# Antibody variants against an acidic PH domain-containing protein

The site on this PH domain-containing protein, from the Bacteroidota/Chlorobiota group, mixes acidic side chains with hydrophobic ones across a helix and a neighboring strand. An antibody has to cover the nonpolar surface while leaving the carboxylates and the exposed backbone with water or suitable partners.

Target sequence: MADESEQEYQAWQEDIQYLVDVLKESFESTDASYYQDDLNNILYVELEGLDDYSDEEITEIAKPILEELDLDFEDIFLLPKNV

Starting antibody Fv: VH: EVQLVESGGGLVQPGGSLRLSCAASGFPLEVAWMNWVRQAPGKGLEWVGEIKNSIRSTTTHYAESVKGRFTISRDDSKNSLYLQMNSLKTEDTAVYYCARLYDDTPFYIRGPRSKDPWGQGTTVTVSS VL: DIVMTQTPLSLSVTPGQPASISCKSSQSLVDSLGDTLLNWVLQKPGQSPQRLIYELSNRFSGVPDRFSGSGSGTDFTLKISRVEAEDVGVYYCMQNLELITFGQGTKLEIK

Computed backbone of the complex, before any changes:
């Protein structure tokens, strides 16, 4: 049986994965991944095909999703994932 | 922790040149839209210029008071921002800050616990 | 260029009393998503500036809830419900819709 801190960590990871999955779908991306900088409380999300969008389109798609999901990060960076 | 540290200020004569640096830590500078802001002694804040990265290009913009004399550049390998100041005038005397002043950009979305990073500033004095 | 005009330029307040600072922009600060790109910046004596409020009414983390921003497309207000000694400094409105421009600043003092 996992202890409480292991269960909390897994729930946190599932929340991040859900965010990444929603972003992947919204950008019609074929591949998405993430990594964290725990020291600075930063989430990095890598999305294949992000560079097919204009600057304005990226912000218009991503901002409402991130505001709705309210994950407890200081900063969230969206990066193109190279093919 | 997210930090910005300005350096390179000093005393210079009118017509001279100076290069300011801003070292960023805790985030990759290349994915942020960055700004230079200055404050003359006893005066308010004045925007100097910006460098914006897009998916396809990098653009810069400048206040009219510095256009043609100041150039903003970036060295991603050093995670550093620069302000090259040429043909300096006495009215350029100020504390210069680098800052991240856009809330949402193509590569950056403000998180719920976001902080507002500013450096401590570096002082430029232009006098005979 | 978007011009930002603040009033008053100086404000002296008894501790525990409210304060209000006005800012007007020469054009609408509403972007294509319907967000109003108006910010309030505080510079305490001897310190670097820091933003208190972004996008009209959102407080940065750590900013007390006695600070509130409001307004419409060109008319904006920063309110401090009960001024404390630590609130002393110069307050600037700032737009980040089209480049960056600041108001002239409002110096807040305790009387």
């Amino acid at each position: 049986m996992a202890d409480e801190s292991e269960q909390e960590y897994q729930a946190w990871q599932e929340d991040i994965q859900y965010l990444v999955d929603v972003l992947k779908e919204s950008f019609e991306s074929t591949d998405a991944s993430y990594y964290q900088d725990d020291l600075n409380n930063i989430l990095y999300v890598e999305l294949e095909g992000l560079d097919d969008y204009s600057d304005e389109e990226i912000t218009e798609i991503a901002k409402p999703i991130l505001e709705e999901l309210d994950l407890d990060f200081e900063d969230i960076f969206l990066l193109p994932k190279n093919v | 922790e997210v930090q910005l540290v300005e350096s390179g200020g000093g005393l210079v004569q009118p017509g001279g040149s100076l290069r300011l640096s801003c070292a960023a830590s805790g985030f990759p500078l290349e994915v942020a839209w960055m700004n230079w802001v200055r404050q003359a002694p006893g005066k308010g804040l004045e925007w100097v210029g910006e460098i914006k990265n897009s998916i396809r290009s990098t653009t810069t913009h400048y206040a009219e008071s510095v256009k043609g004399r100041f150039t903003i550049s970036r060295d991603d390998s050093k995670n550093s921002l620069y302000l090259q100041m040429n043909s300096l005038k006495t009215e350029d005397t100020a504390v210069y800050y680098c800052a991240r002043l856009y809330d949402d950009t193509p590569f950056y979305i403000r998180g719920p616990r976001s902080k507002d990073p500013w450096g401590q500033g570096t002082t430029v004095t232009v006098s005979s | 260029d978007i011009v930002m005009t603040q009033t008053p330029l100086s404000l002296s307040v008894t501790p525990g009393q409210p304060a209000s600072i006005s800012c007007k922009s020469s054009q609408s600060l509403v972007d294509s998503l319907g967000d109003t790109l108006l910010n309030w910046v505080l510079q305490k004596p001897g310190q670097s500036p820091q933003r208190l409020i972004y996008e009209l009414s959102n407080r940065f983390s750590g900013v007390p809830d006695r600070f509130s921003g409001s307004g419409s497309g060109t008319d904006f207000t920063l309110k401090i419900s009960r001024v404390e000694a630590e609130d002393v400094g110069v307050y600037y409105c700032m737009q980040n819709l089209e480049l960056i421009t600041f108001g002239q600043g409002t110096k807040l003092e305790i009387k």

All structures and binding effects described here were predicted by computation, and none was measured in a laboratory. Numbering is sequential along each chain and follows no antibody scheme.

In the starting model, heavy CDR-H3 paired its backbone with target residues F73 to L78, while the light chain met the target helix near E60 and K63. Each variant was made from, and compared with, the parent, meaning the best design up to that point.

## 1. Heavy P112D

Heavy P112, in CDR-H3, rested against target loop residues D70 and L71. Aspartate left predicted affinity about the same, and the parent was kept. The packing gave way to a backbone hydrogen bond with target F73, possibly an even trade.

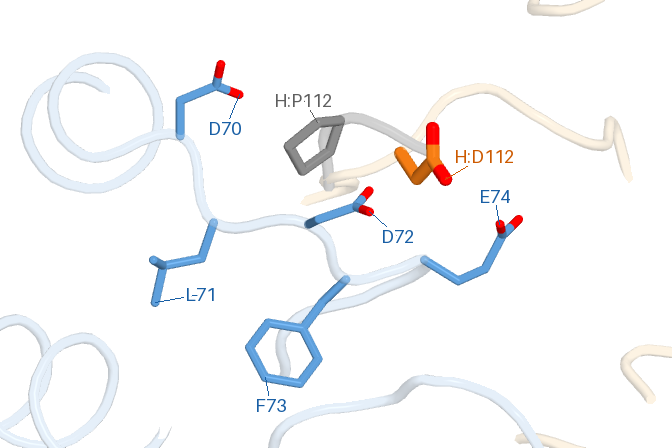
Heavy P112D beside target D70 to E74, with the old side chain gray, the new one orange and target residues blue. Throughout, dashed lines are the polar contacts of just the one model drawn; only those that persist from model to model count as bonds in the text.

## 2. Heavy R56K/Y108V

Heavy R56, in CDR-H2, hydrogen-bonded to the backbone of target D51. Heavy Y108, in CDR-H3, lay against target D75 and F77 and hydrogen-bonded to D75. The predicted effect was neutral, so neither substitution was retained. Lysine preserved the bond to D51 and valine preserved the packing, which may explain why losing the bond to D75 was tolerated.

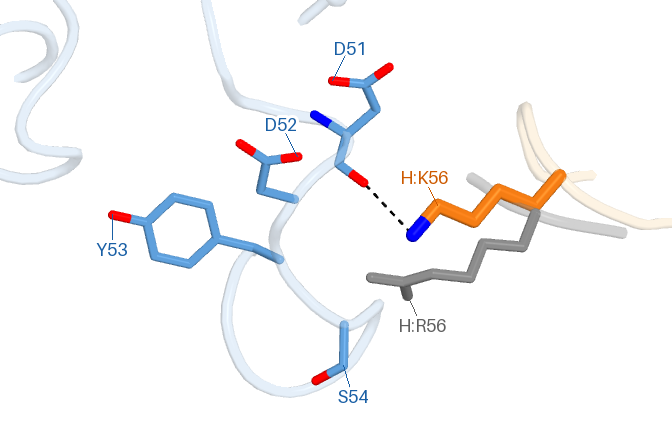
Heavy R56K near target D51, D52 and Y53.

## 3. Heavy G26R

Heavy G26, in CDR-H1, only grazed target N40, I42 and Y44. Predicted binding was essentially unchanged with arginine, and the parent stayed. The new side chain leaned on target N40, but heavy E1 lost its backbone hydrogen bond to that residue, perhaps cancelling any benefit.

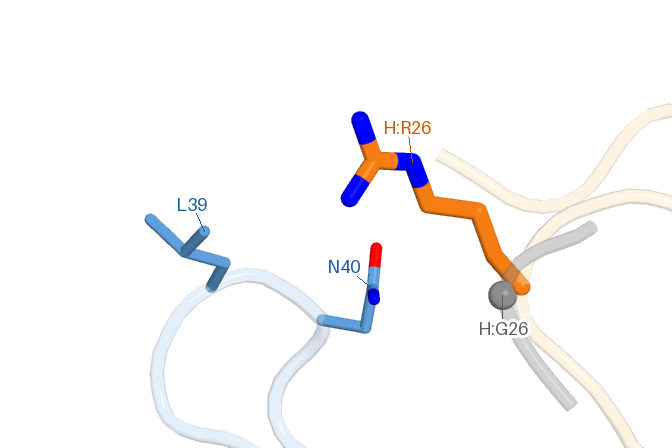
Heavy G26R near target L39 and N40.

## 4. Heavy R56H

The arginine at heavy 56 donated a hydrogen bond to the target D51 backbone. Histidine was computed to be neutral and was not adopted. It bonded to the backbones of target D51 and Y53, bonded to D55, and packed against D51 and D55. The contacts did not explain why this richer network brought no advantage.

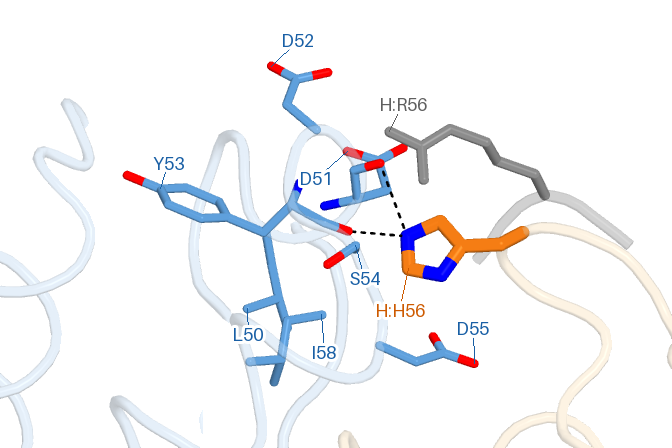
Heavy R56H among target D51, Y53, D55 and I58.

## 5. Heavy R110N/R113H

In CDR-H3, heavy R110 scarcely reached target E74, whereas heavy R113 packed against target D72 and E74, formed a salt bridge with D72 and paired backbones with F73. Predicted affinity held about level, leaving the parent in place. Asparagine remained peripheral, and histidine kept the backbone bond while hydrogen-bonding to D72. That polar contact may have stood in for the salt bridge.

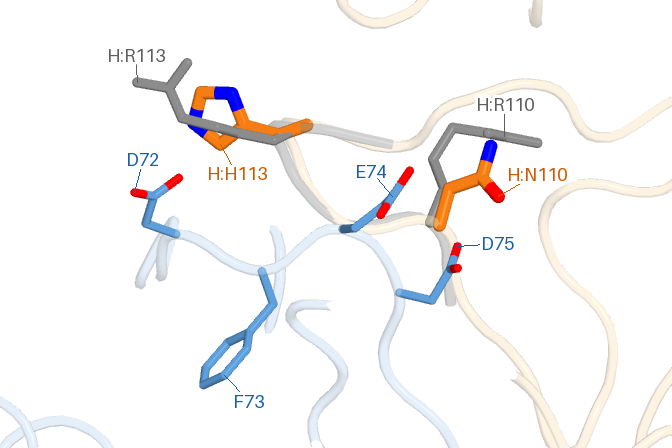
Heavy R110N/R113H alongside target D72 to D75.

## 6. Heavy I55K/D104E

Heavy I55, in CDR-H2, touched target P80, and heavy D104, in CDR-H3, made a close salt bridge with target K63. The pair gave a predicted loss and was dropped. The complex could not be modelled reliably, so the cause remained open. Either a charge at a nonpolar contact or a longer acidic side chain could have disturbed the fit.

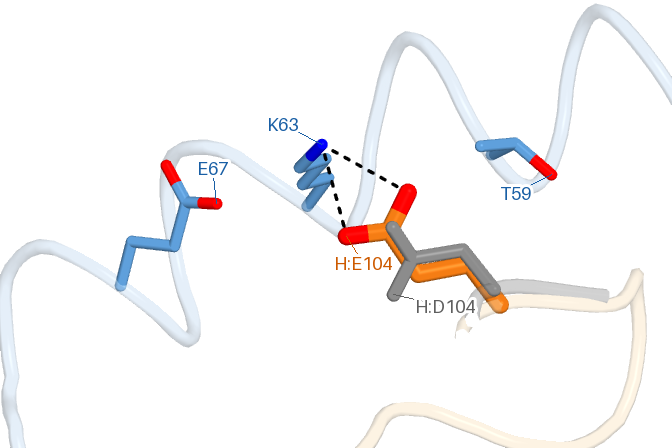
Heavy D104E near target T59, K63 and E67.

## 7. Heavy G26Q/V31L

In CDR-H1, heavy G26 made only glancing contact around target N40, and heavy V31 sat on target F77 and L79. Predicted affinity was higher, and this variant became the parent. Glutamine packed against N40 and hydrogen-bonded to it, while leucine covered the same hydrophobic residues as valine. An amide partner, fuller nonpolar packing or both may have helped, but neither substitution was tested alone.

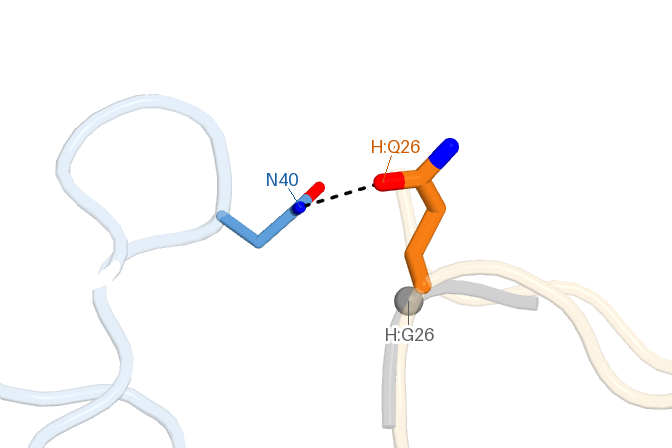
Heavy G26Q beside target N40.

## 8. Heavy P28F

Heavy P28, in CDR-H1, lay against the rings of target Y44 and F77. Phenylalanine was predicted to diminish binding and was not kept. No dependable structure emerged, though a large ring might crowd this spot, and removing proline might loosen the loop.

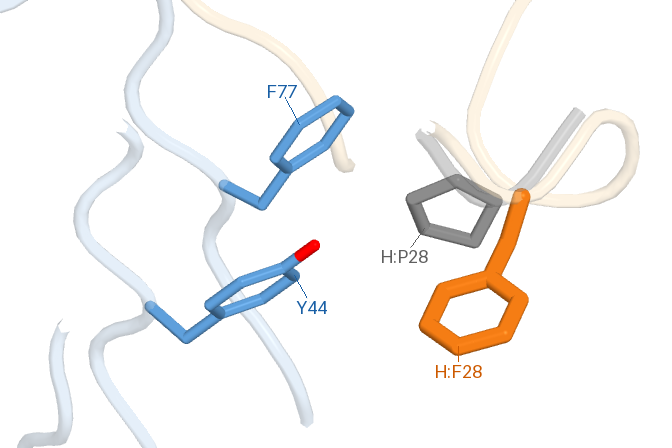
Heavy P28F with target Y44 and F77.

## 9. Heavy T105L/light L33H

Heavy T105, in CDR-H3, brushed target T59, while light L33, in CDR-L1, rested on target E60 and K63. The combination was computed to be unfavorable, and the parent stood. Its binding geometry was uncertain. Histidine may have suited the aliphatic parts of those helix side chains less well than leucine, but the heavy substitution could equally have been responsible.

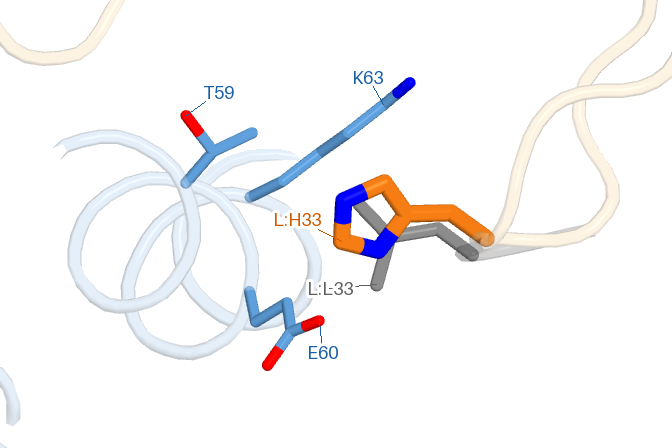
Light L33H near target T59, E60 and K63.

## 10. Heavy I55L/light E55N

In this parent, heavy I55 contacted target D51 and I58 and bonded through its backbone to target D55. Light E55, in CDR-L2, formed a salt bridge with target K63, close to the like charge of target E67. The predicted effect was negative, and both substitutions were discarded.

Leucine added contact with target P80 but lost the backbone bond, and asparagine hardly reached K63. Other contacts also disappeared, including the bond from light S32 to target E60. Losing the salt bridge plausibly outweighed any relief of repulsion, although the substitutions were not separated.

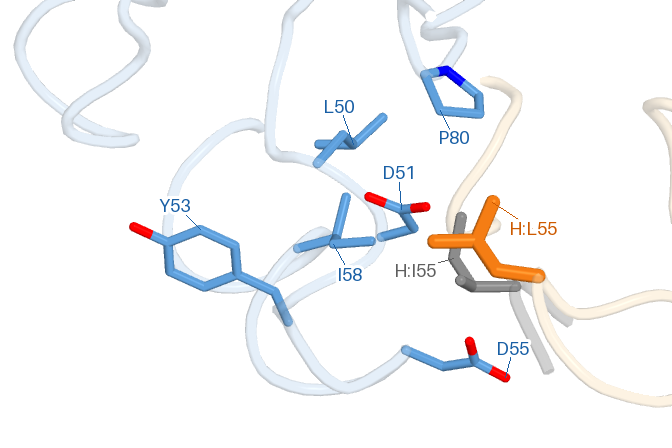
Heavy I55L among target D51, D55, I58 and P80.

## 11. Heavy P106F

Heavy P106, in CDR-H3, sat against target helix residues D55 and I58. With phenylalanine, predicted affinity was lower, so proline stayed. The model was too uncertain to assign new contacts. The compact proline may have fitted the helix while also shaping the loop just before its backbone pairing.

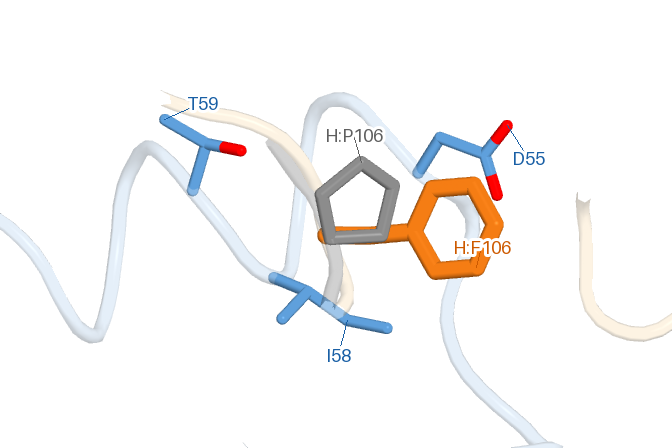
Heavy P106F near target D55, I58 and T59.

## 12. Heavy S54D/S114M

Heavy S54, in CDR-H2, lay at the fringe of target D55, and heavy S114, in CDR-H3, only skimmed target F73 and E74 in this parent. The result was a predicted loss, and the pair was set aside. The antibody could not be placed with confidence. Repulsion from the added carboxylate and crowding by methionine were both possible causes.

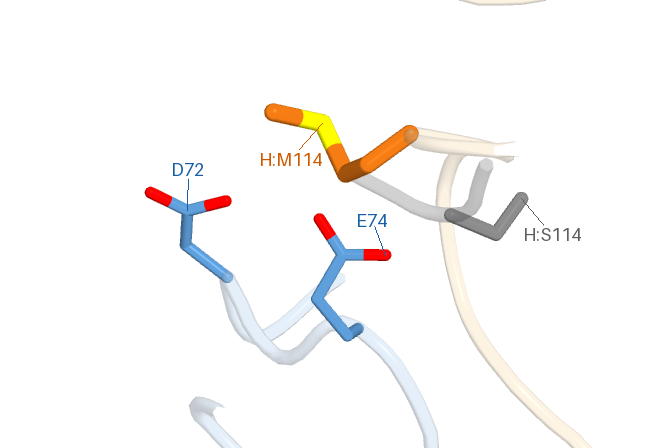
Heavy S114M near target D72 and E74.

## 13. Heavy A32V

Heavy A32, in CDR-H1, had no consistent contact with the target. Valine was predicted to boost binding and was carried forward. It reached target F77, although heavy F27 lost contact with that ring and heavy P106 with target I58. The branched side chain probably gave F77 a closer hydrophobic partner.

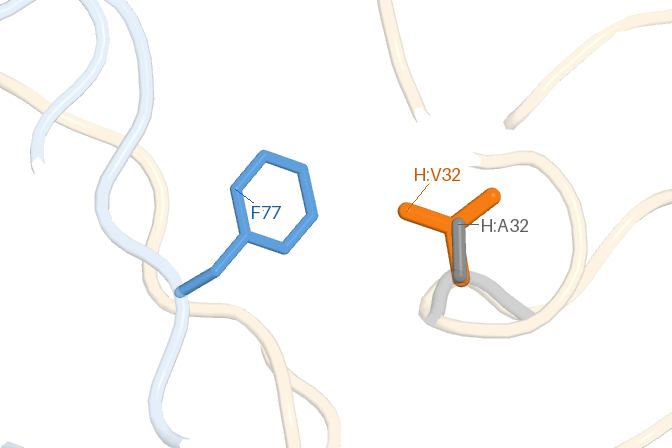
Heavy A32V beside target F77.

## 14. Heavy I109Y

Heavy I109, in CDR-H3, packed against target K63 and L66 and paired backbones with target I76. Tyrosine gave a large predicted gain, making this variant the parent. It kept those contacts, extended the packing to target T59, A62 and L78, and hydrogen-bonded to T59. Heavy P106 also regained target I58. The ring appeared to fill the space between helix and strand, with its hydroxyl finding a polar partner.

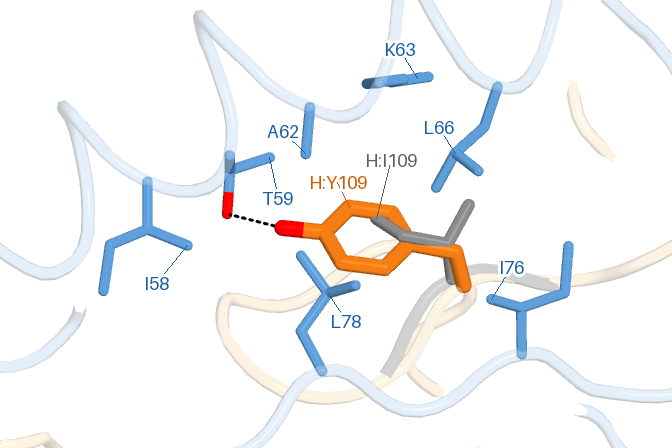
Heavy I109Y among target T59, A62, K63, L66, I76 and L78.

## 15. Heavy Y109G

Heavy Y109 spanned the target helix, from T59 to L66, and strand residues I76 and L78. Glycine was computed to be strongly unfavorable, and tyrosine was retained. Only faint contact with target L66 and I76 remained at this position, without the backbone bond, and heavy Q26 and P28 lost contacts too. Removing the side chain probably emptied the groove and made the loop more flexible.

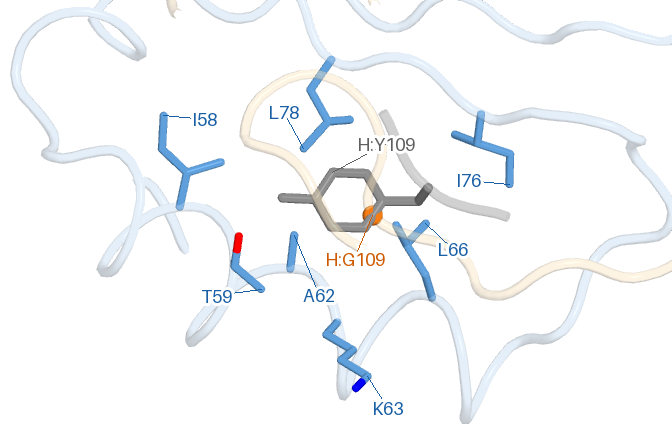
Heavy Y109G among target T59, A62, K63, L66, I76 and L78.

## 16. Heavy Y109E

The parent's heavy Y109 occupied the groove and hydrogen-bonded to target T59 and the I76 backbone. Predicted affinity was far lower with glutamate, so the parent was unchanged. The backbone bond and contact with target L66 survived, but the remaining packing and the T59 bond did not. Backbone pairing thus seemed insufficient, and partly burying a carboxylate on an acidic target probably added a cost.

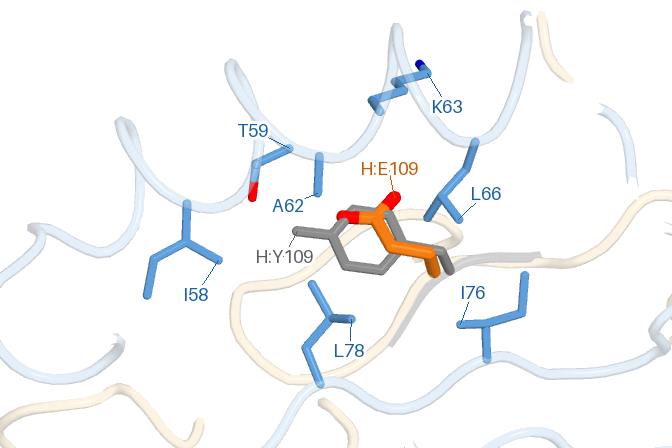
Heavy Y109E among target T59, A62, K63, L66, I76 and L78.

## The resulting design

Variant 14 was the best overall. It carried heavy G26Q/V31L/A32V/I109Y with an unchanged light chain, and its predicted affinity was far higher than that of the start. Its interface was modelled with confidence.

Final antibody Fv: VH: EVQLVESGGGLVQPGGSLRLSCAASQFPLELVWMNWVRQAPGKGLEWVGEIKNSIRSTTTHYAESVKGRFTISRDDSKNSLYLQMNSLKTEDTAVYYCARLYDDTPFYYRGPRSKDPWGQGTTVTVSS VL: DIVMTQTPLSLSVTPGQPASISCKSSQSLVDSLGDTLLNWVLQKPGQSPQRLIYELSNRFSGVPDRFSGSGSGTDFTLKISRVEAEDVGVYYCMQNLELITFGQGTKLEIK

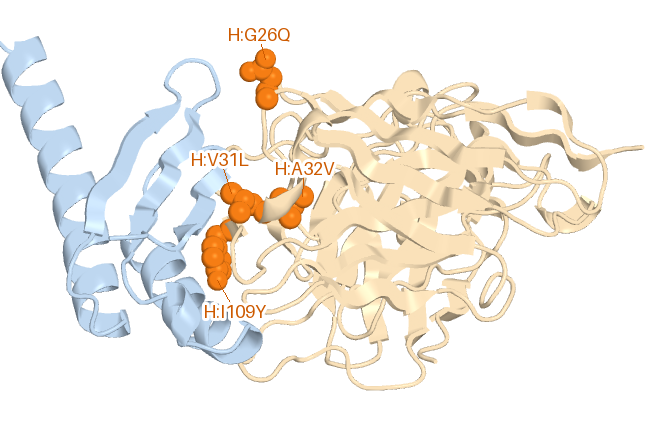
The whole final complex, with the target pale blue, the antibody pale orange and side chains that differ from the start as orange spheres.

## What this target wants from a binder

The predictions favored a heavy CDR-H3 paired along the target backbone from F73 to L78, with tyrosine at heavy 109 packing between helix and strand and bonding to target T59. They also favored aliphatic cover for target F77, supplied by valine at heavy 32. Glutamine at heavy 26, facing target N40, and leucine at heavy 31, over target F77 and L79, were supported only as a pair.

In the final model, heavy R100, R113 and K115 met target D75, D72 and E74, respectively, while heavy D104, light D35 and light E55 surrounded target K63. Heavy 56 accepted other hydrogen-bond donors, and the substitutions tried at heavy 108, 110, 112 and 113 left predicted binding about the same.

The predictions argued most strongly against glycine or glutamate at heavy 109, and also against phenylalanine in place of heavy P28 or P106. Every variant that altered heavy D104, light L33 or light E55 around target K63 showed a predicted loss, as did those altering heavy S54, I55 or S114. Each of these carried a second substitution, so the caution applies to the combinations tested.